The target is a DinB-like domain-containing protein from Cytophagales.

Target sequence: MKNSLIKQFDLTLDIRNNVLKSLEQEDILFKIPESFNNHILWNAGHLMATHQMLLYSFSGSKERLDADFIKKYAKGTIPEEGVNQNDLVYVKENLIASVNQAKQDYESGYFGAYKSLTTSFGTTLASVEDAVQYIVLHEAMHYGQIKMLEKLLI

Starting minibinder sequence: HRRYRRLTDAERAEVAAELRAARDGDGRLKLSSLIEKARRPGNAERMLRYLKENPSEFEASEIAYIFRAAAVVLGERRFLEAVLELFR

Modelled complex:
Amino acid sequence: MKNSLIKQFDLTLDIRNNVLKSLEQEDILFKIPESFNNHILWNAGHLMATHQMLLYSFSGSKERLDADFIKKYAKGTIPEEGVNQNDLVYVKENLIASVNQAKQDYESGYFGAYKSLTTSFGTTLASVEDAVQYIVLHEAMHYGQIKMLEKLLI
Amino acid sequence: HRRYRRLTDAERAEVAAELRAARDGDGRLKLSSLIEKARRPGNAERMLRYLKENPSEFEASEIAYIFRAAAVVLGERRFLEAVLELFR
């Protein structure tokens, strides 16, 4: 694995560790401020869903996470009403583990031929390696949104 | 070492004026204008800092646009470092 790719997985892990710390504040995770369409838990789940889709679904590979979870937190969704303790547990259990699994899957040749896509940023992803790089950006943006939600909910 | 540095009053006033100037006639933030403002040296970071200091001034879509403008200008590595440092 190239050094640049190792760094990109490590940056994603760094973001995921910070997100885990935010999930310790359980009393605010499912609150939606008036000017928002989602909450902290949704943003954390969305990191996981997008990671699975961009690395696994678009490489013709079987996702490692539950298909219903991926669908629930995919781009364009909004949170279900109320608290979902089962989803919180699932996110806490898999946030770090899913990145480590993706590193292993990359090194073992698990990912198939990549189906090119253009992101909402106008970036074309043509390989798993392009996706790993883009994921760092996507996760940093959602981490920033999680921190903004925290500031609003105190 | 890990202390968050607040914007000075002058920096806040300048960023506030730039964000107002980035709105169209309907009051919507324009992504192209935000990117233009963010290209000024050090300004992407100041815009992010302003956002952190004034979280209730913005709707979710505006926050996303400000992050997006900063990300376009800084690139993935610098944007990640800025966000991690700012929100620690």

All structures and binding outcomes here come from computation, not from measurement.

What happens when the binder's Glu59 changes to Thr and Arg68 to Ala? Glu59 grazes the target's Ser35, while Arg68 hydrogen-bonds to the backbone of Ser120 and rests against Phe121 and Met141. The pair is predicted to be strongly deleterious, so the starting design remains the running best. Thr59 still grazes Ser35, but Ala68 keeps only Phe121. Losing arginine's reach and hydrogen bond is the likely cost, though the two substitutions are not separated here.

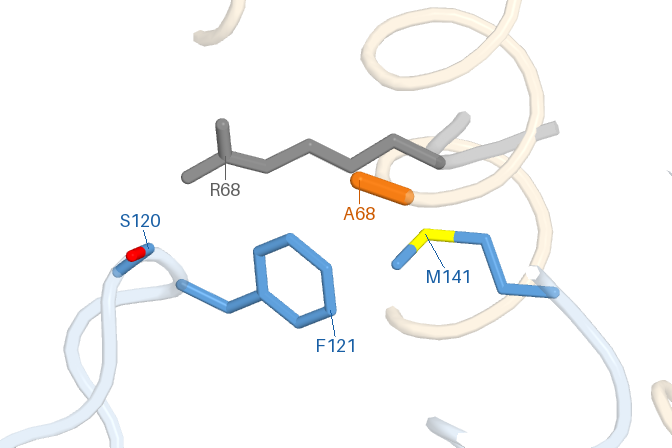
Arg68 to Ala beside Ser120, Phe121 and Met141, with the old side chain gray, the new one orange and target residues blue. Here and below, any dashes link polar atoms that lie close in one sampled model; a bond that most other predictions lack is treated as absent in the text.

How does Ile63 to Thr fare? This helical binder residue nestles against the target's Phe36 and Met148. The substitution is predicted to be neutral and is not kept. The smaller, more polar threonine only brushes those residues and Gln145, suggesting that a snug fit here is dispensable.

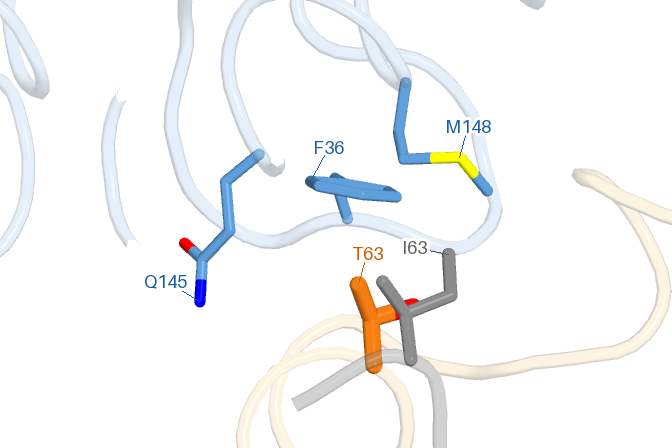
Ile63 to Thr near the target's Phe36, Gln145 and Met148.

What about Arg68 to Leu on its own? The arginine spans the target's Ser120, Phe121 and Met141. Leucine is predicted to be deleterious and is dropped. Like alanine, it retains only Phe121. Hydrophobic bulk apparently cannot replace a long side chain that donates a hydrogen bond to the target's backbone.

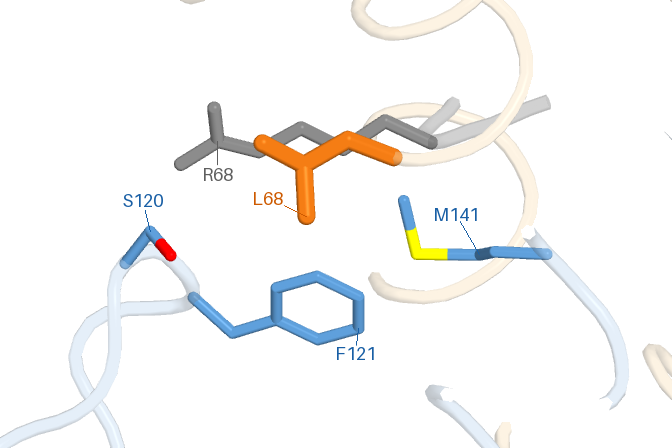
Arg68 to Leu with the target's Ser120, Phe121 and Met141.

What follows from combining Glu59 to Tyr, Leu84 to Thr and Arg88 to Leu? Glu59 skims the target's Ser35, Leu84 leans on Tyr143, and Arg88 has no lasting contact. This design is predicted to be strongly deleterious and is discarded. No reliable bound arrangement emerges, so contacts cannot explain the result. Losing the leucine's hydrophobic surface is one possibility.

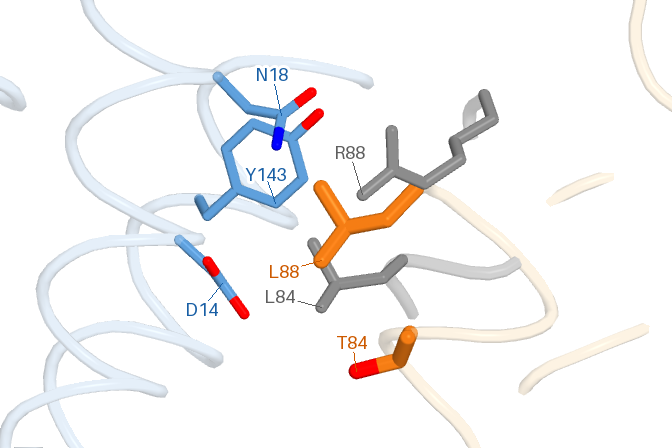
Arg88 to Leu and Leu84 to Thr, with the target's Asp14, Asn18 and Tyr143.

Suppose Pro55 changes to Asp and Arg68 to Ile? Pro55, in a binder loop, lies against the target's Lys151 and Leu152, and Arg68 holds the Ser120 backbone. The combination is predicted to be highly deleterious, leaving the running best unchanged. The binder's placement becomes too uncertain to read contacts. Isoleucine cannot supply arginine's hydrogen bond, but removing the loop's rigid proline may also matter.

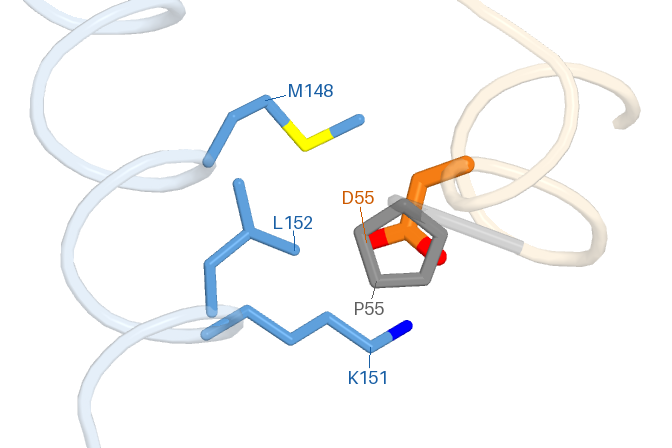
Pro55 to Asp near the target's Met148, Lys151 and Leu152.

What is the effect of Phe58 to Met, Arg77 to Thr and Phe87 to Tyr? Phe58 brushes the target's Ser35, Arg77 sits near the similarly charged Lys7, and Phe87 covers Gly144, Lys147 and Met148. Together they are predicted to be strongly deleterious and are set aside. Met58 skims Phe36, Thr77 skims Lys7, and Tyr87 loses Gly144. The added hydroxyl may fit poorly there, but no substitution can be singled out.

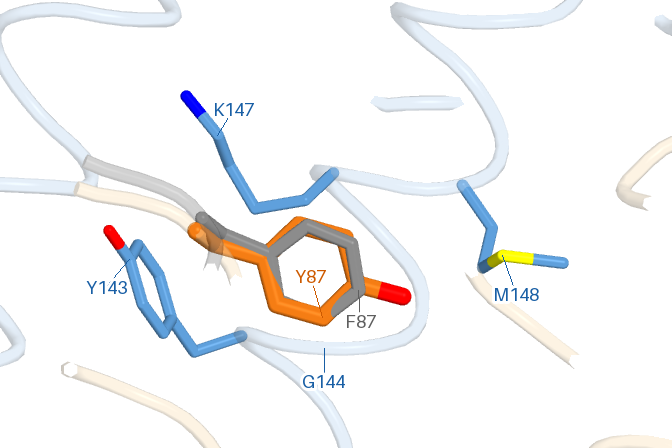
Phe87 to Tyr with the target's Tyr143, Gly144, Lys147 and Met148.

How do Lys52 to Ala and Arg77 to Glu perform? Both original residues face positive charges, with Lys52 against the target's Lys151 and Arg77 near Lys7. The pair is predicted to be strongly beneficial, and this design becomes the running best. Glu77 forms a salt bridge with Lys7, while Ala52 hardly reaches Lys151, which now meets the binder's Phe87. Turning repulsion into attraction probably helps, though removing Lys52 may share the credit.

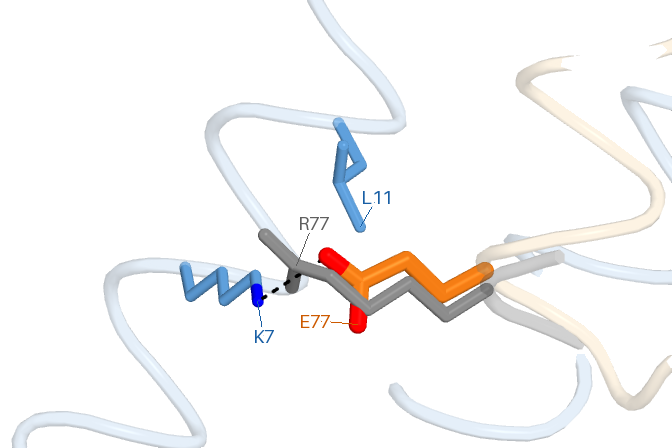
Arg77 to Glu beside the target's Lys7 and Leu11.

What does Glu76 to Ser do? The binder's glutamate lies against the target's Gln133 and hydrogen-bonds to it. Serine is predicted to be beneficial and joins the running best. It gives up that bond and settles against Leu137. A small, uncharged residue may suit this partly hydrophobic surface better than a carboxylate, which is costly to remove from water.

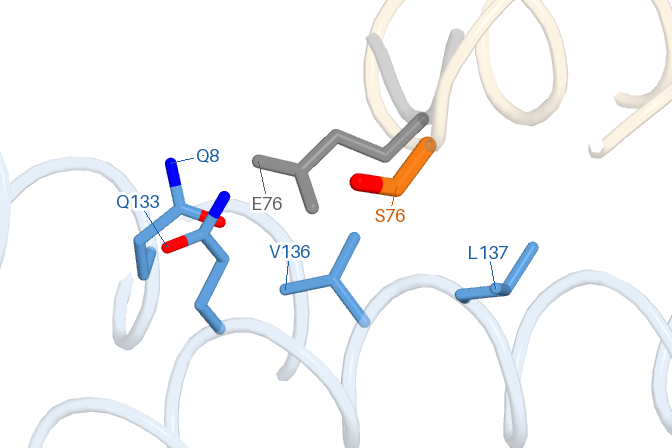
Glu76 to Ser among the target's Gln8, Gln133, Val136 and Leu137.

Where does Leu84 to Gly lead? In the running best, this helical leucine contacts the target's Asn18 and Tyr143. Glycine is predicted to be strongly deleterious, so leucine stays. Gly84 makes no consistent contact, and the binder's Phe67 and Ser76 lose Gln145 and Leu137, respectively, although Ala60 gains a backbone hydrogen bond to Gln145. Glycine probably both removes useful hydrophobic surface and loosens the helix.

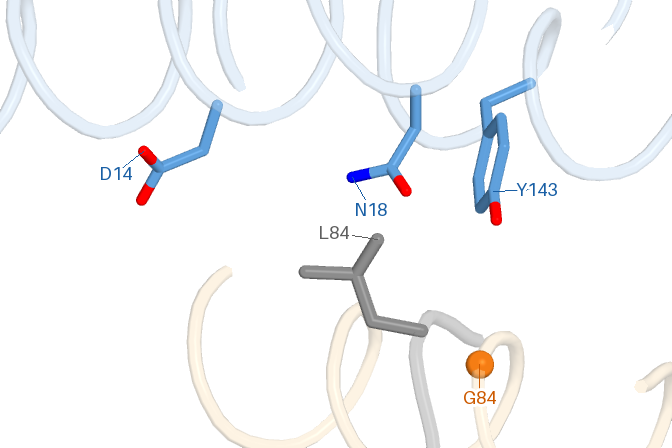
Leu84 to Gly with the target's Asp14, Asn18 and Tyr143.

What comes of Ser56 to Arg, Ala60 to Gln and Leu80 to Ala? Ser56 grazes the target's Leu152. Ala60 touches Phe36 and shares a backbone hydrogen bond with Ser35, while Leu80 sits against Leu11, Ile15 and Ala140. The trio is predicted to be beneficial and is carried forward.

Arg56 lies along the target's Leu152 and hydrogen-bonds to its backbone. Gln60 keeps alanine's contacts and adds hydrogen bonds to Asn38 and the backbone of Asn37. Ala80 makes only light contact, while the binder's Ala71 reaches Leu137 and Ser76 bonds to the Gln133 backbone. Longer polar side chains and a closer-fitting helix could both contribute.

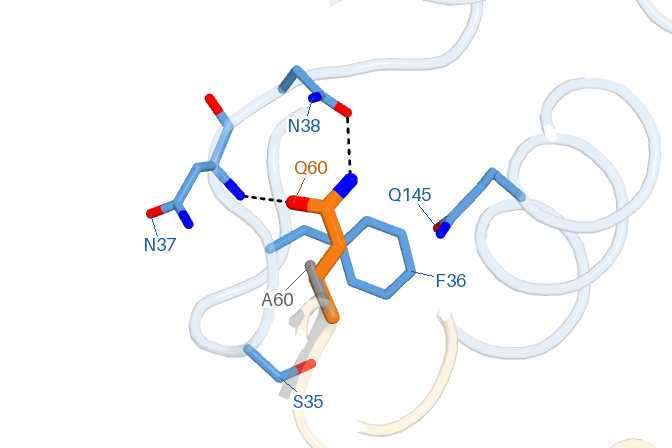
Ala60 to Gln with the target's Ser35, Phe36, Asn37, Asn38 and Gln145.

How does the binder respond to Val72 to Trp with Phe87 to His? Val72 touches the target's Phe121, and Phe87 now spans Tyr143, Lys147, Met148 and Lys151. The pair is predicted to be neutral and is not adopted. Trp72 stays on Phe121, while His87 retains only Lys147. Gains elsewhere, with the binder's Phe67 meeting Gln145 and Arg68 meeting Met141, may offset that loss.

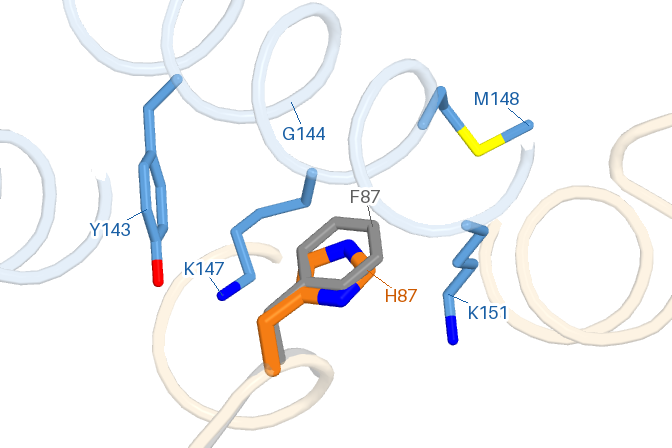
Phe87 to His near the target's Tyr143, Gly144, Lys147, Met148 and Lys151.

What changes with Ala71 to Val? The binder's alanine rests on the target's Leu137. Valine is predicted to be neutral, and alanine remains. The larger side chain also reaches Phe121, but the binder's Ser76 loses its hydrogen bond to the Gln133 backbone, so the effects may cancel.

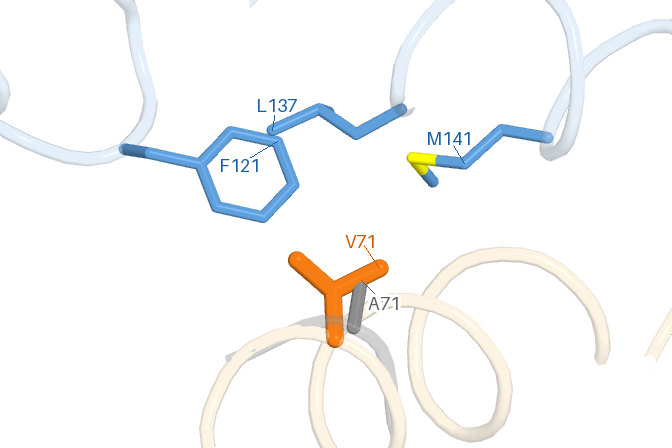
Ala71 to Val beside the target's Phe121, Leu137 and Met141.

What about Ala52 to Met, Phe79 to Tyr and Val83 to Thr together? Ala52 skims the target's Met148 and Lys151, Phe79 covers Ala140 and Met141, and Val83 meets Tyr143. The set is predicted to be neutral, so the running best stands. Met52 contacts Lys151, which the binder's Phe87 loses. Tyr79 and Thr83 preserve the old contacts, with Thr83 adding Ala140. Their familiar shapes probably make the hydroxyl groups tolerable.

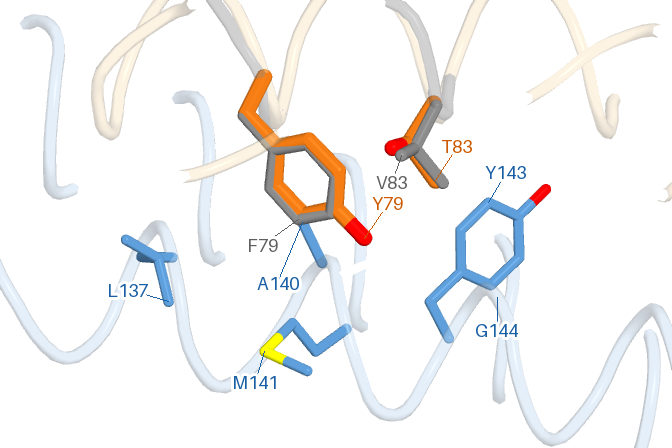
Phe79 to Tyr and Val83 to Thr with the target's Leu137, Ala140, Met141, Tyr143 and Gly144.

How does Phe67 to Gln turn out? The binder's ring lies across the target's Met141, Gly144 and Met148. Glutamine is predicted to be neutral and is not retained. Of those partners it keeps only Met141, but hydrogen-bonds to its backbone. That bond may compensate for the lost aromatic surface.

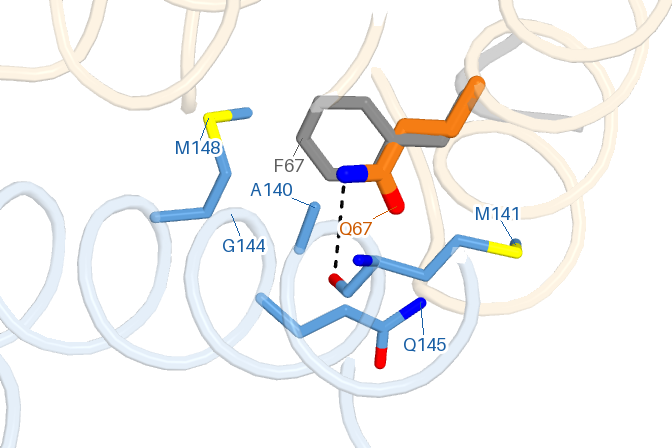
Phe67 to Gln among the target's Ala140, Met141, Gly144, Gln145 and Met148.

What happens with Ala52 to Pro? The binder's alanine makes glancing contact with the target's Met148 and Lys151. Proline is predicted to be neutral and is left out. It settles on Met148, while the binder's Phe87 loses Lys151. Position 52 seems to accept varied uncharged residues.

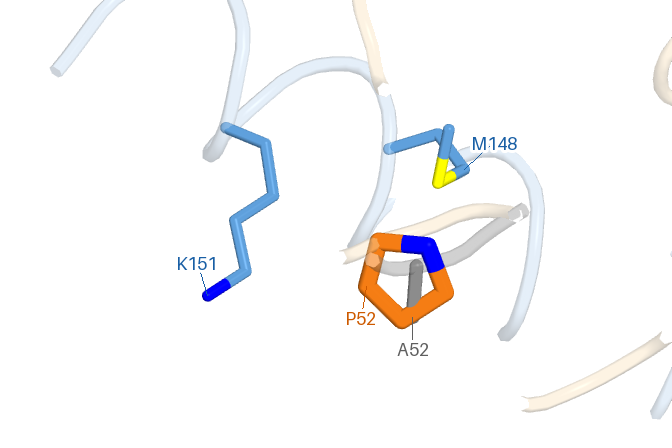
Ala52 to Pro near the target's Met148 and Lys151.

The best design overall carries Lys52 to Ala, Ser56 to Arg, Ala60 to Gln, Glu76 to Ser, Arg77 to Glu and Leu80 to Ala. Together these are predicted to be strongly beneficial relative to the start, with a confidently modelled interface.

Final sequence: HRRYRRLTDAERAEVAAELRAARDGDGRLKLSSLIEKARRPGNAERMLRYLAENPREFEQSEIAYIFRAAAVVLGSERFAEAVLELFR

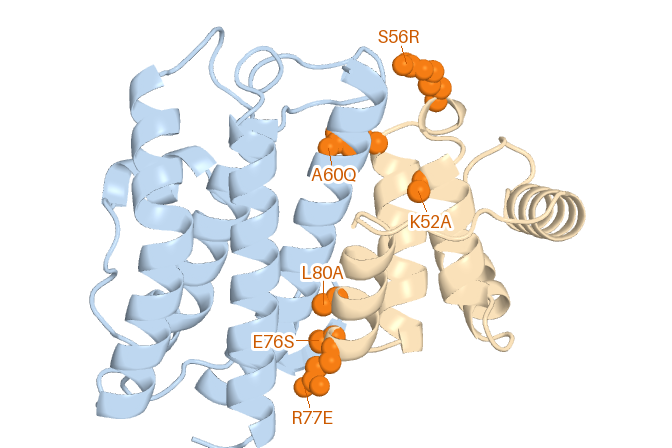
The whole final complex, with the target pale blue, the binder pale orange and side chains that differ from the start as orange spheres.

The predictions favor a binder that covers the target's hydrophobic stretch from Leu137 to Met148 and anchors its edges with polar contacts. The clearest preferences, from single substitutions, are Arg68 for the target's Ser120 backbone, Leu84 against Tyr143, and a small serine at binder position 76 beside Leu137. Combined substitutions support Glu77 opposite the target's Lys7, which also pairs with the binder's Glu81. They likewise support Gln60 at the Ser35 to Asn38 loop, Arg56 at Leu152, and alanine at binder positions 52 and 80.

Binder positions 63, 67, 71, 72, 79, 83 and 87 supply much of the hydrophobic contact, yet each accepts an alternative, sometimes tested only in combination. Extra bulk at 71 or 72 brings no predicted gain. The predictions argue against replacing Arg68 with a hydrophobic residue, putting glycine at 84 and, less directly, placing positive charges opposite the target's Lys7 and Lys151.